The site on this target, a hypervirulence associated TUDOR domain-containing protein from Aureobasidium, poses a problem of mixed chemistry. Lysines lie near aspartates, amide side chains seek hydrogen bonds, and nonpolar groups are scattered among them. A binder must cover the nonpolar surface without leaving buried polar groups unpaired. All structures and outcomes here are computed, so each statement about binding rests on a predicted complex rather than a measurement.

Target sequence: MPLVIPGMQSNGGDDKTSKWMDQLMGKKLGESNDNVTFAKKDLPQQHRVVKGDSMMTMDHNPDRLNIHVGDDGTVHKVTHG

Starting antibody Fv: VH: EVQLVESGGGLVQPGGSLRLSCAASGFTSSHRQMHWVRQAPGKGLEWVAYINKDLKLKSYADSVKGRFTISADTSKNTAYLQMNSLRAEDTAVYYCARVGVYSGVSLAYWGQGTLVTVSS VL: DIQMTQSPSSLSASVGDRVTITCRASQSSDYYLAWYQQKPGKAPKLLIYSATTLQSGVPSRFSGSRSGTDFTLTISSLQPEDFATYYCQQLSGNSVTFGQGTKVEIK

Backbone model:
């Protein structure tokens, strides 16, 4: 069973990640907002974009938003760390 | 369990107004991104409107621009469709719908619909 | 705005048949395409998103494909529960457009 099932109640521990998943998943990053694009200017100051299977650094920053994009630029995973 | 429940449909005369509500429950985030889609009796699906409240983004089908207003109250997990200057061709079942986490930008969750009848 | 021309508008088929439904977009561009199934009196159900990706819980007899501006939904072996109306949907910057629908009826 996948751990992330839409409709499961959150106990608050993943609220900030869940809000960003809601806004970013399935969209591309771009210059303006629309139905399928999220504007880069609206991302939090502490973020990074992770492409493909690139290794992330081993440092841990709980406030940093990690935005994982596929080859076509579509966001498929959002984490903090 | 995830649920979307529409309400506020009914019979109204041409030129009248109605306000539809879409109450969401079981989602991990507030009702910040949602769509309204309608279906006239015996006809196909027609998209009506979209809102992303956090981005202050609203979008409407040409057929309803200037007459309908979409809004959301995230504290109540509810989205609204204010329908003004109603016409006979607005008669339809109105669905609210929302993207899923893993469905891209496609509508994984739908309510049961609420019927709006615009008739003299 | 992108128009979606869905064909056929209806078809008759028997259980076990291979069924193919096509949507053609009016423009070549990046857009997101989904397929929905709707039974009478019920809300639509998402089958396929991003043109080819099967939604969780949807049987593997359903598949989607793309060739340029042509998008195809295939049911490899029609089952009794598959008699329904099918819609394609595109999503682009400021608009969402459904195809006209294809009613799949028992022969």

Numbering is sequential along each chain. Binder residues are labelled VH or VL, and unlabelled residues belong to the target.

The starting design is the current lead at the outset. It meets helical D22 and Q23 through VH Q33, N52 and D54, and the loop spanning N33 to V36 through CDR-H2, CDR-H3 and the VL loops. VL D30 forms a salt bridge with K28 on a strand.

VH R32Y + VH L57R + VL L91M + VL N94F likely disfavors complex formation. In the lead, VH L57 rests against D34 and VL L91 against N35 and V36, while the other two positions are peripheral. The mutant cannot be placed reliably on the target, so its contacts offer no explanation.

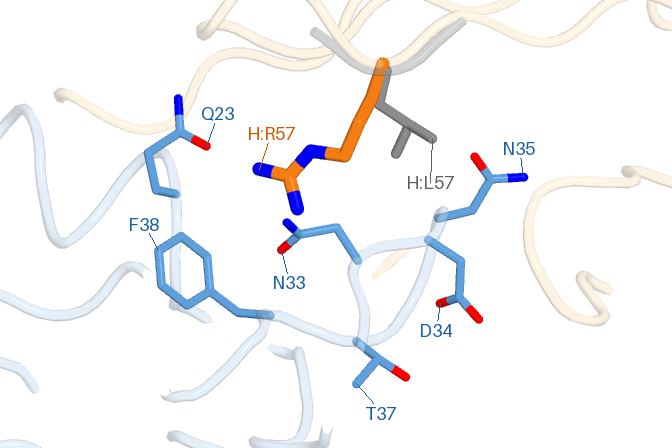
VH L57R is overlaid on the earlier pose near N33, D34 and N35, with the old side chain gray, the new one orange and target residues blue. Only one of the repeated predictions is pictured each time, with dashes for its possible hydrogen bonds; the text goes by what most predictions agree on, which may be fewer bonds.

With VH R32S + VH Q33F + VH N52R + VH V99P, predicted affinity falls. The binding mode becomes uncertain. Phenylalanine cannot reproduce the hydrogen bonds of VH Q33 to D22 and K27, a plausible cost, although no mutation is tested alone.

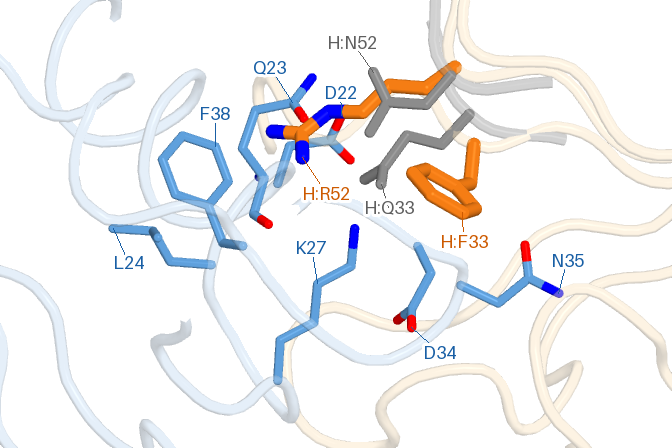
VH Q33F + VH N52R is overlaid on the earlier pose near D22, Q23 and K27.

After VH N52K, the binder is expected to hold the target more loosely than the current lead does. The original CDR-H2 asparagine hydrogen-bonds to Q23, and the mutant has no dependable pose. Lysine may bring positive charge near K27 without making enough hydrogen bonds to compensate.

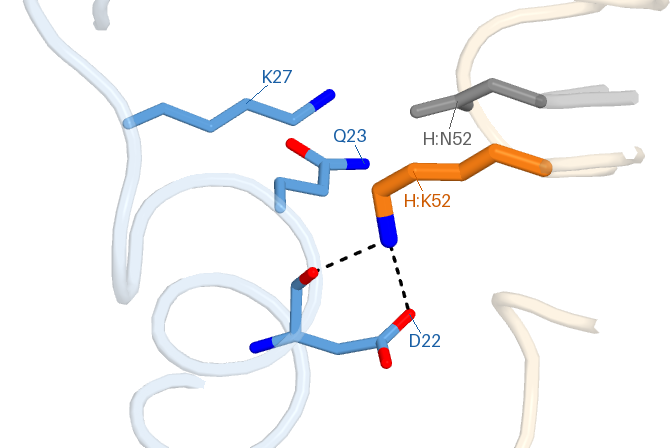
VH N52K is shown with D22, Q23 and K27.

In modelled binding, VH S29V + VH R32E + VH V105Y + VL S92G underperforms the current lead. Only VH V105 has a substantial contact beforehand, against V36. Tyrosine may be too bulky there, but the unresolved complex leaves the cause open.

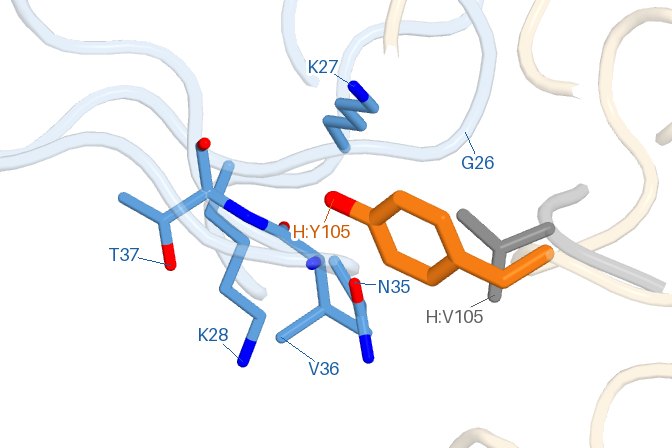
VH V105Y is overlaid on the earlier pose near K27, K28 and V36.

According to the prediction, VH V101M + VL D30I + VL Y32R + VL L91K makes the binder worse at holding the target. No trustworthy pose emerges. The mutations remove the acidic partner of K28 and replace nonpolar cover on V36 with positive charges, either of which could be costly.

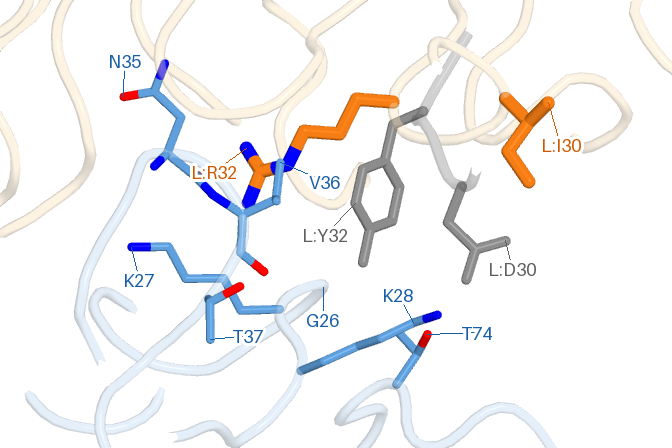
VL Y32R + VL D30I is overlaid on the earlier pose near K28 and V36.

If VH R32K + VH L57I + VH V101Y + VL S95G is introduced, the predicted result is impaired binding. VH L57 lies against D34 in the lead, and the others merely graze the target, VH V101 at M21 and M25. The mutant's placement is too uncertain to reveal the cause.

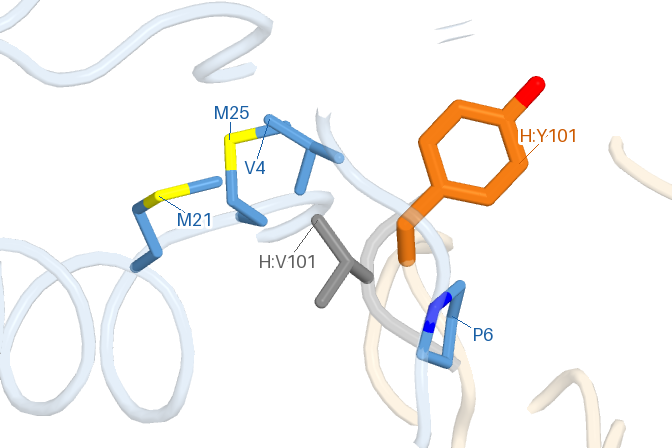
VH V101Y is overlaid on the earlier pose near M21 and M25.

VL G93R likely favors complex formation. This CDR-L3 position keeps its backbone hydrogen bonds to N35 and now also lies against D34. The added surface, perhaps helped by positive charge near the aspartate, plausibly explains the gain, although no salt bridge appears. This mutant becomes the current lead.

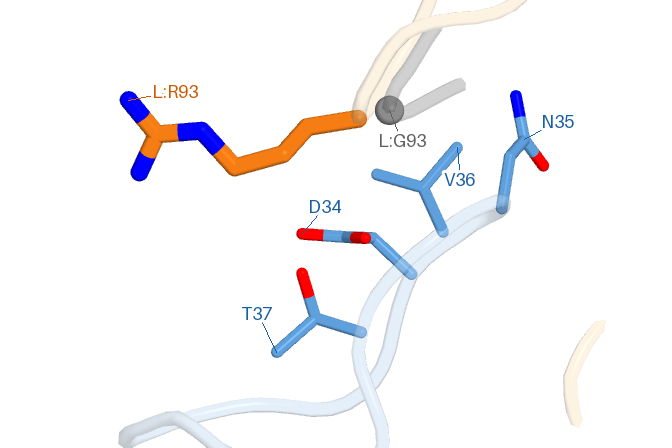
VL G93R is shown with D34, N35 and V36.

With VH N52R + VH V101W, predicted affinity rises sharply. VH R52 trades a hydrogen bond to Q23 for bonds to the backbone of Q23, D34 and T37, and lies along K27 despite their like charges. Guanidinium can donate in several directions, which may let it span this site as lysine could not. In CDR-H3, VH W101 retains the valine's contacts with M21 and M25, reaches S18 and hydrogen-bonds to D22.

The pose shifts, bringing VH S29 against S18 and VH H31 against D22, while hydrogen bonds from VH Q33, D54 and S59 are lost. The gain belongs to the pair, and both mutations are carried forward.

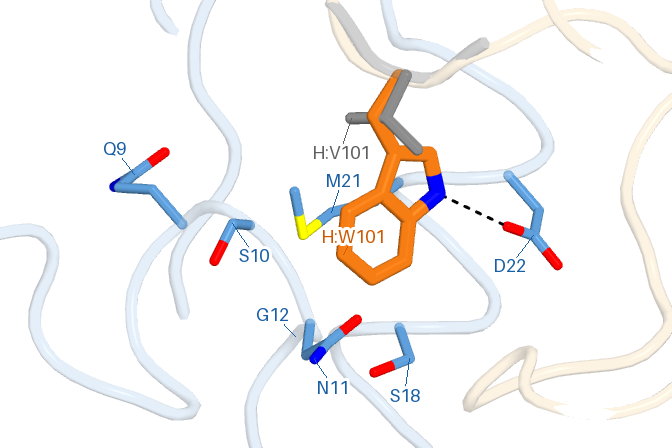
VH V101W is shown with S18, M21 and D22.

After VL R93S, the modelled binder grips the target more loosely than the current lead does. Serine touches and hydrogen-bonds to D34, but the backbone bond to N35 disappears, as does the VH Q33 bond to N35. A new side-chain bond apparently does not make up for poorer pairing with this loop.

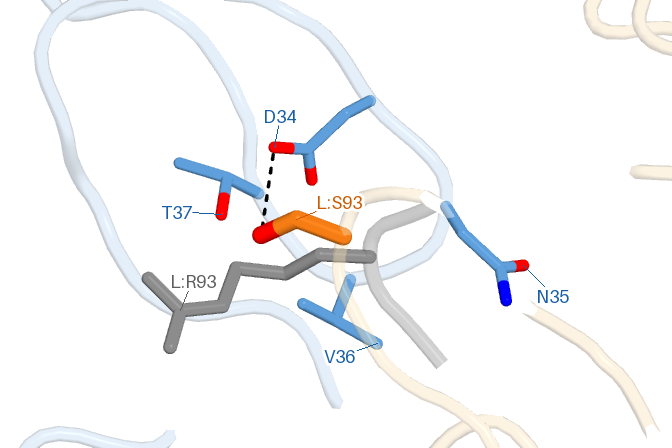
VL R93S is shown with D34 and N35.

The predicted binding of VH S29L + VH D54S + VH W101I + VL R93A falls short of the current lead. VH I101 only brushes M25, VH L29 leaves S18 and D22, and VL A93 loses the backbone bond to N35. VH S54 gains a hydrogen bond to Q23, but the pose moves and CDR-H1 loses backbone bonds to the helix. Several losses may contribute.

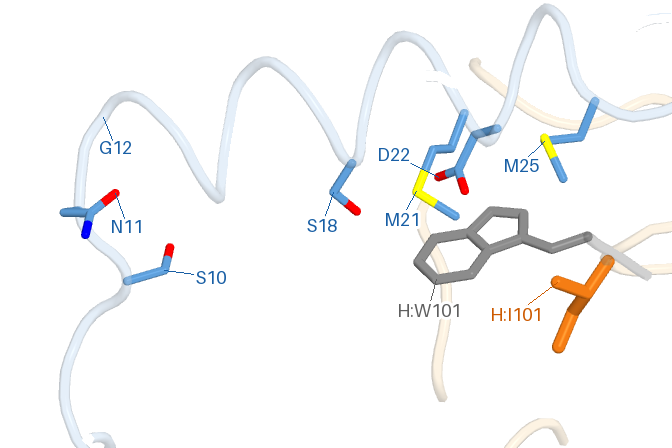
VH W101I is shown with S18, M21, D22 and M25.

According to the prediction, VH W101Y makes the binder far worse at holding the target. Tyrosine sits against M21 and D22 but gives up S18, M25 and the hydrogen bond to D22. CDR-H1 also loses contacts, and a salt bridge gained between VL D30 and K28 does not compensate. Aromaticity alone seems insufficient, with the indole's breadth and NH donor the likely advantages.

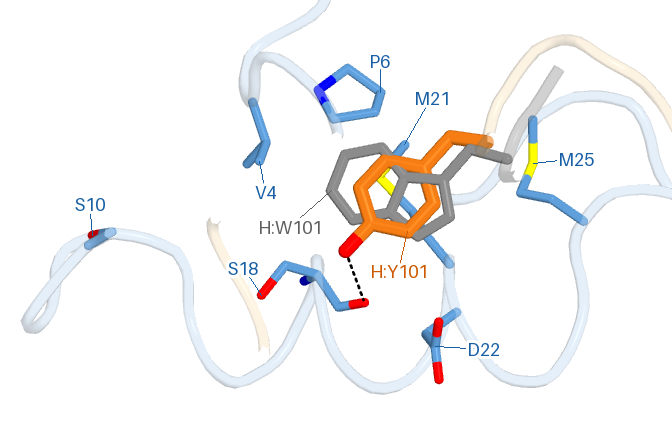
VH W101Y is shown with S18, M21, D22 and M25.

If VH R52S is introduced, binding is expected to be severely impaired. The complex no longer has a well-defined arrangement. Serine is presumably too short to reach the backbone of Q23, D34 and T37. Thus both residues installed together, VH R52 and VH W101, matter individually in this lead.

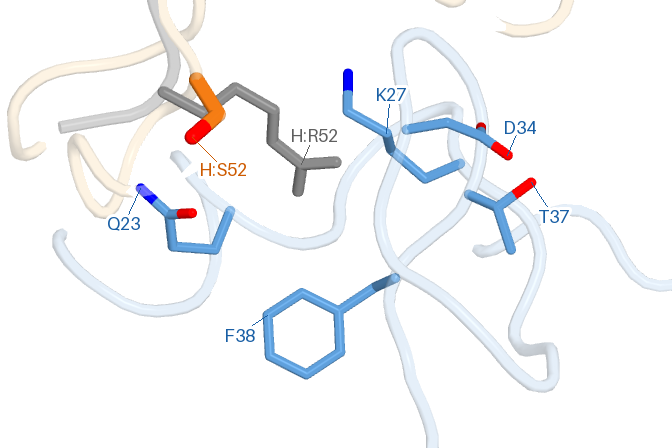
VH R52S is overlaid on the earlier pose near Q23, K27, D34 and T37.

VH R32D + VH D54R likely leaves complex formation about unchanged. VH position 32 loses its salt bridge and backbone bond to D22 but gains a hydrogen bond to Q23. VH R54 settles against Q23 and the like-charged K19. Elsewhere CDR-H1 contacts recede, while VH Q33 bonds to the N35 backbone and VL D30 pairs with K28. Gains and losses appear to cancel, and the lead is retained.

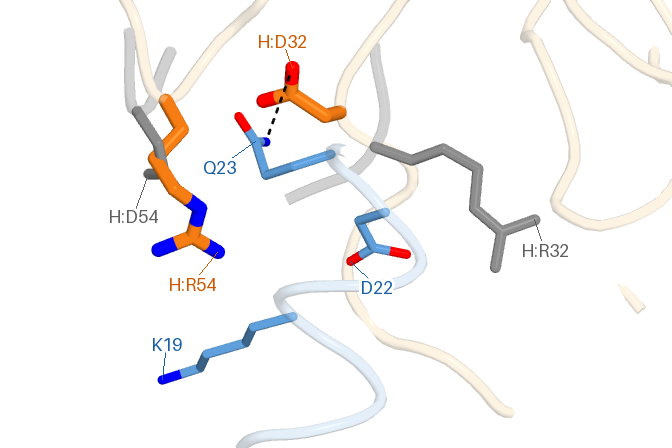
VH R32D + VH D54R is shown with K19, D22 and Q23.

With VH R32D + VH D54R + VL L91A + VL V96N, predicted affinity rises. VH D32 and VH R54 both rest against Q23. VL N96 hydrogen-bonds to N35, which valine's side chain cannot do, while VL position 91 stays marginal. VL Y32 gains contact with K28 and T74. Because the VH pair alone is neutral, the VL pair probably supplies the difference, though its members are not separated. All four mutations enter the current lead.

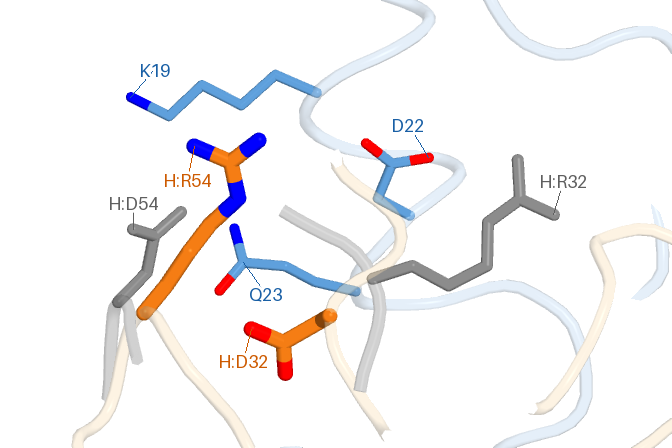
VH R32D + VH D54R is shown in this four-mutation design with K19, D22 and Q23.

After VH F27D + VH L55I, the binder is predicted to hold the target about as tightly as the current lead does. VH position 27 makes no lasting contact as either residue, and VH I55 covers N33 as leucine does. Neither mutation is kept.

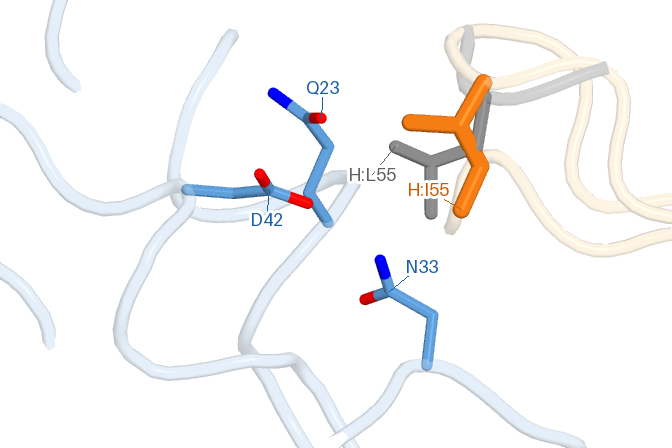
VH L55I is shown with Q23, N33 and D42.

The computed binding of VH S29F parallels the current lead. Neither serine nor phenylalanine engages the target consistently in this pose, so the ring seems to add no useful surface. The lead is unchanged.

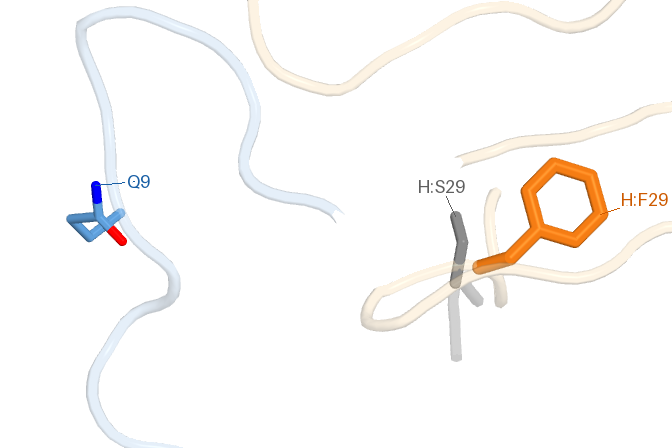
VH S29F is shown with Q9.

According to the prediction, VH S29V + VL D30Y makes the binder much worse at holding the target. VH position 29 remains out of contact. VL Y30 only skims K28, where aspartate forms a salt bridge, and VL Y32 loses contact with T74. Since VH position 29 tolerates phenylalanine, the VL mutation is the likelier cause, although it is not isolated.

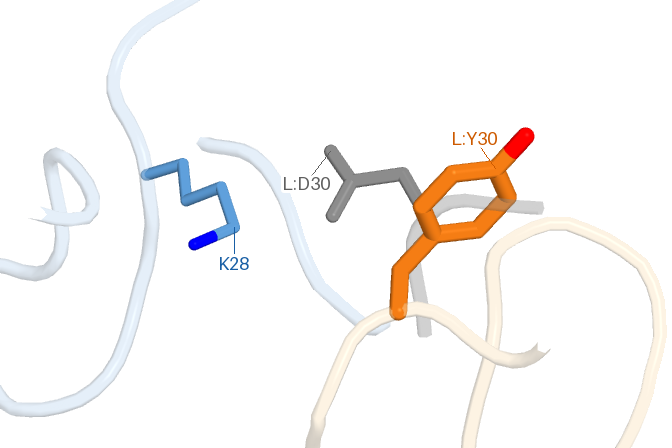
VL D30Y is shown with K28.

The best design overall carries VH R32D + VH N52R + VH D54R + VH V101W + VL L91A + VL G93R + VL V96N. Its interface is confidently modelled, and its predicted binding is far better than that of the starting design.

Final sequence: VH: EVQLVESGGGLVQPGGSLRLSCAASGFTSSHDQMHWVRQAPGKGLEWVAYIRKRLKLKSYADSVKGRFTISADTSKNTAYLQMNSLRAEDTAVYYCARVGWYSGVSLAYWGQGTLVTVSS VL: DIQMTQSPSSLSASVGDRVTITCRASQSSDYYLAWYQQKPGKAPKLLIYSATTLQSGVPSRFSGSRSGTDFTLTISSLQPEDFATYYCQQASRNSNTFGQGTKVEIK

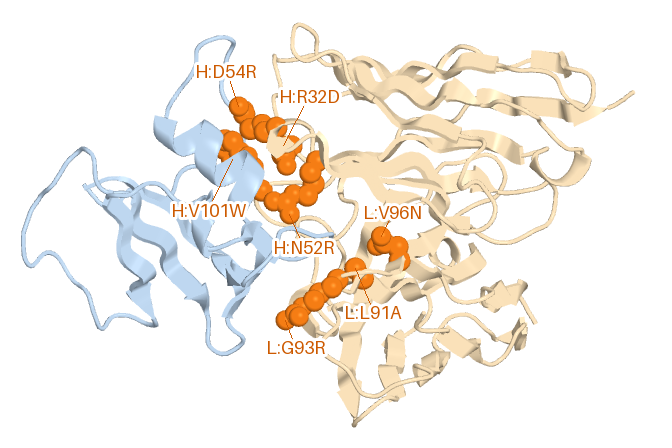
The final complex shows the target in pale blue, the binder in pale orange and side chains that differ from the start as orange spheres.

The predictions favor a long hydrogen-bond donor and a broad aromatic donor at the core of this interface. Arginine at VH 52 reaches the backbone of D34 and T37, and tryptophan at VH 101 covers S18 and M21 while bonding to D22. On the target loop, they favor arginine at VL 93 beside D34 and polar partners for N35, including VH Q33 and VL N96. The favored design also pairs K28 with an acid at VL 30 and covers V36 with VL Y32 and VH V105.

The predictions disfavor lysine or serine at VH 52, tyrosine in place of VH W101, serine in place of VL R93 and, less certainly, loss of the VL D30 charge. VH positions 27 and 29 appear to offer little in the final pose, where effort is better spent preserving the hydrogen bonds to the target's backbone and N35.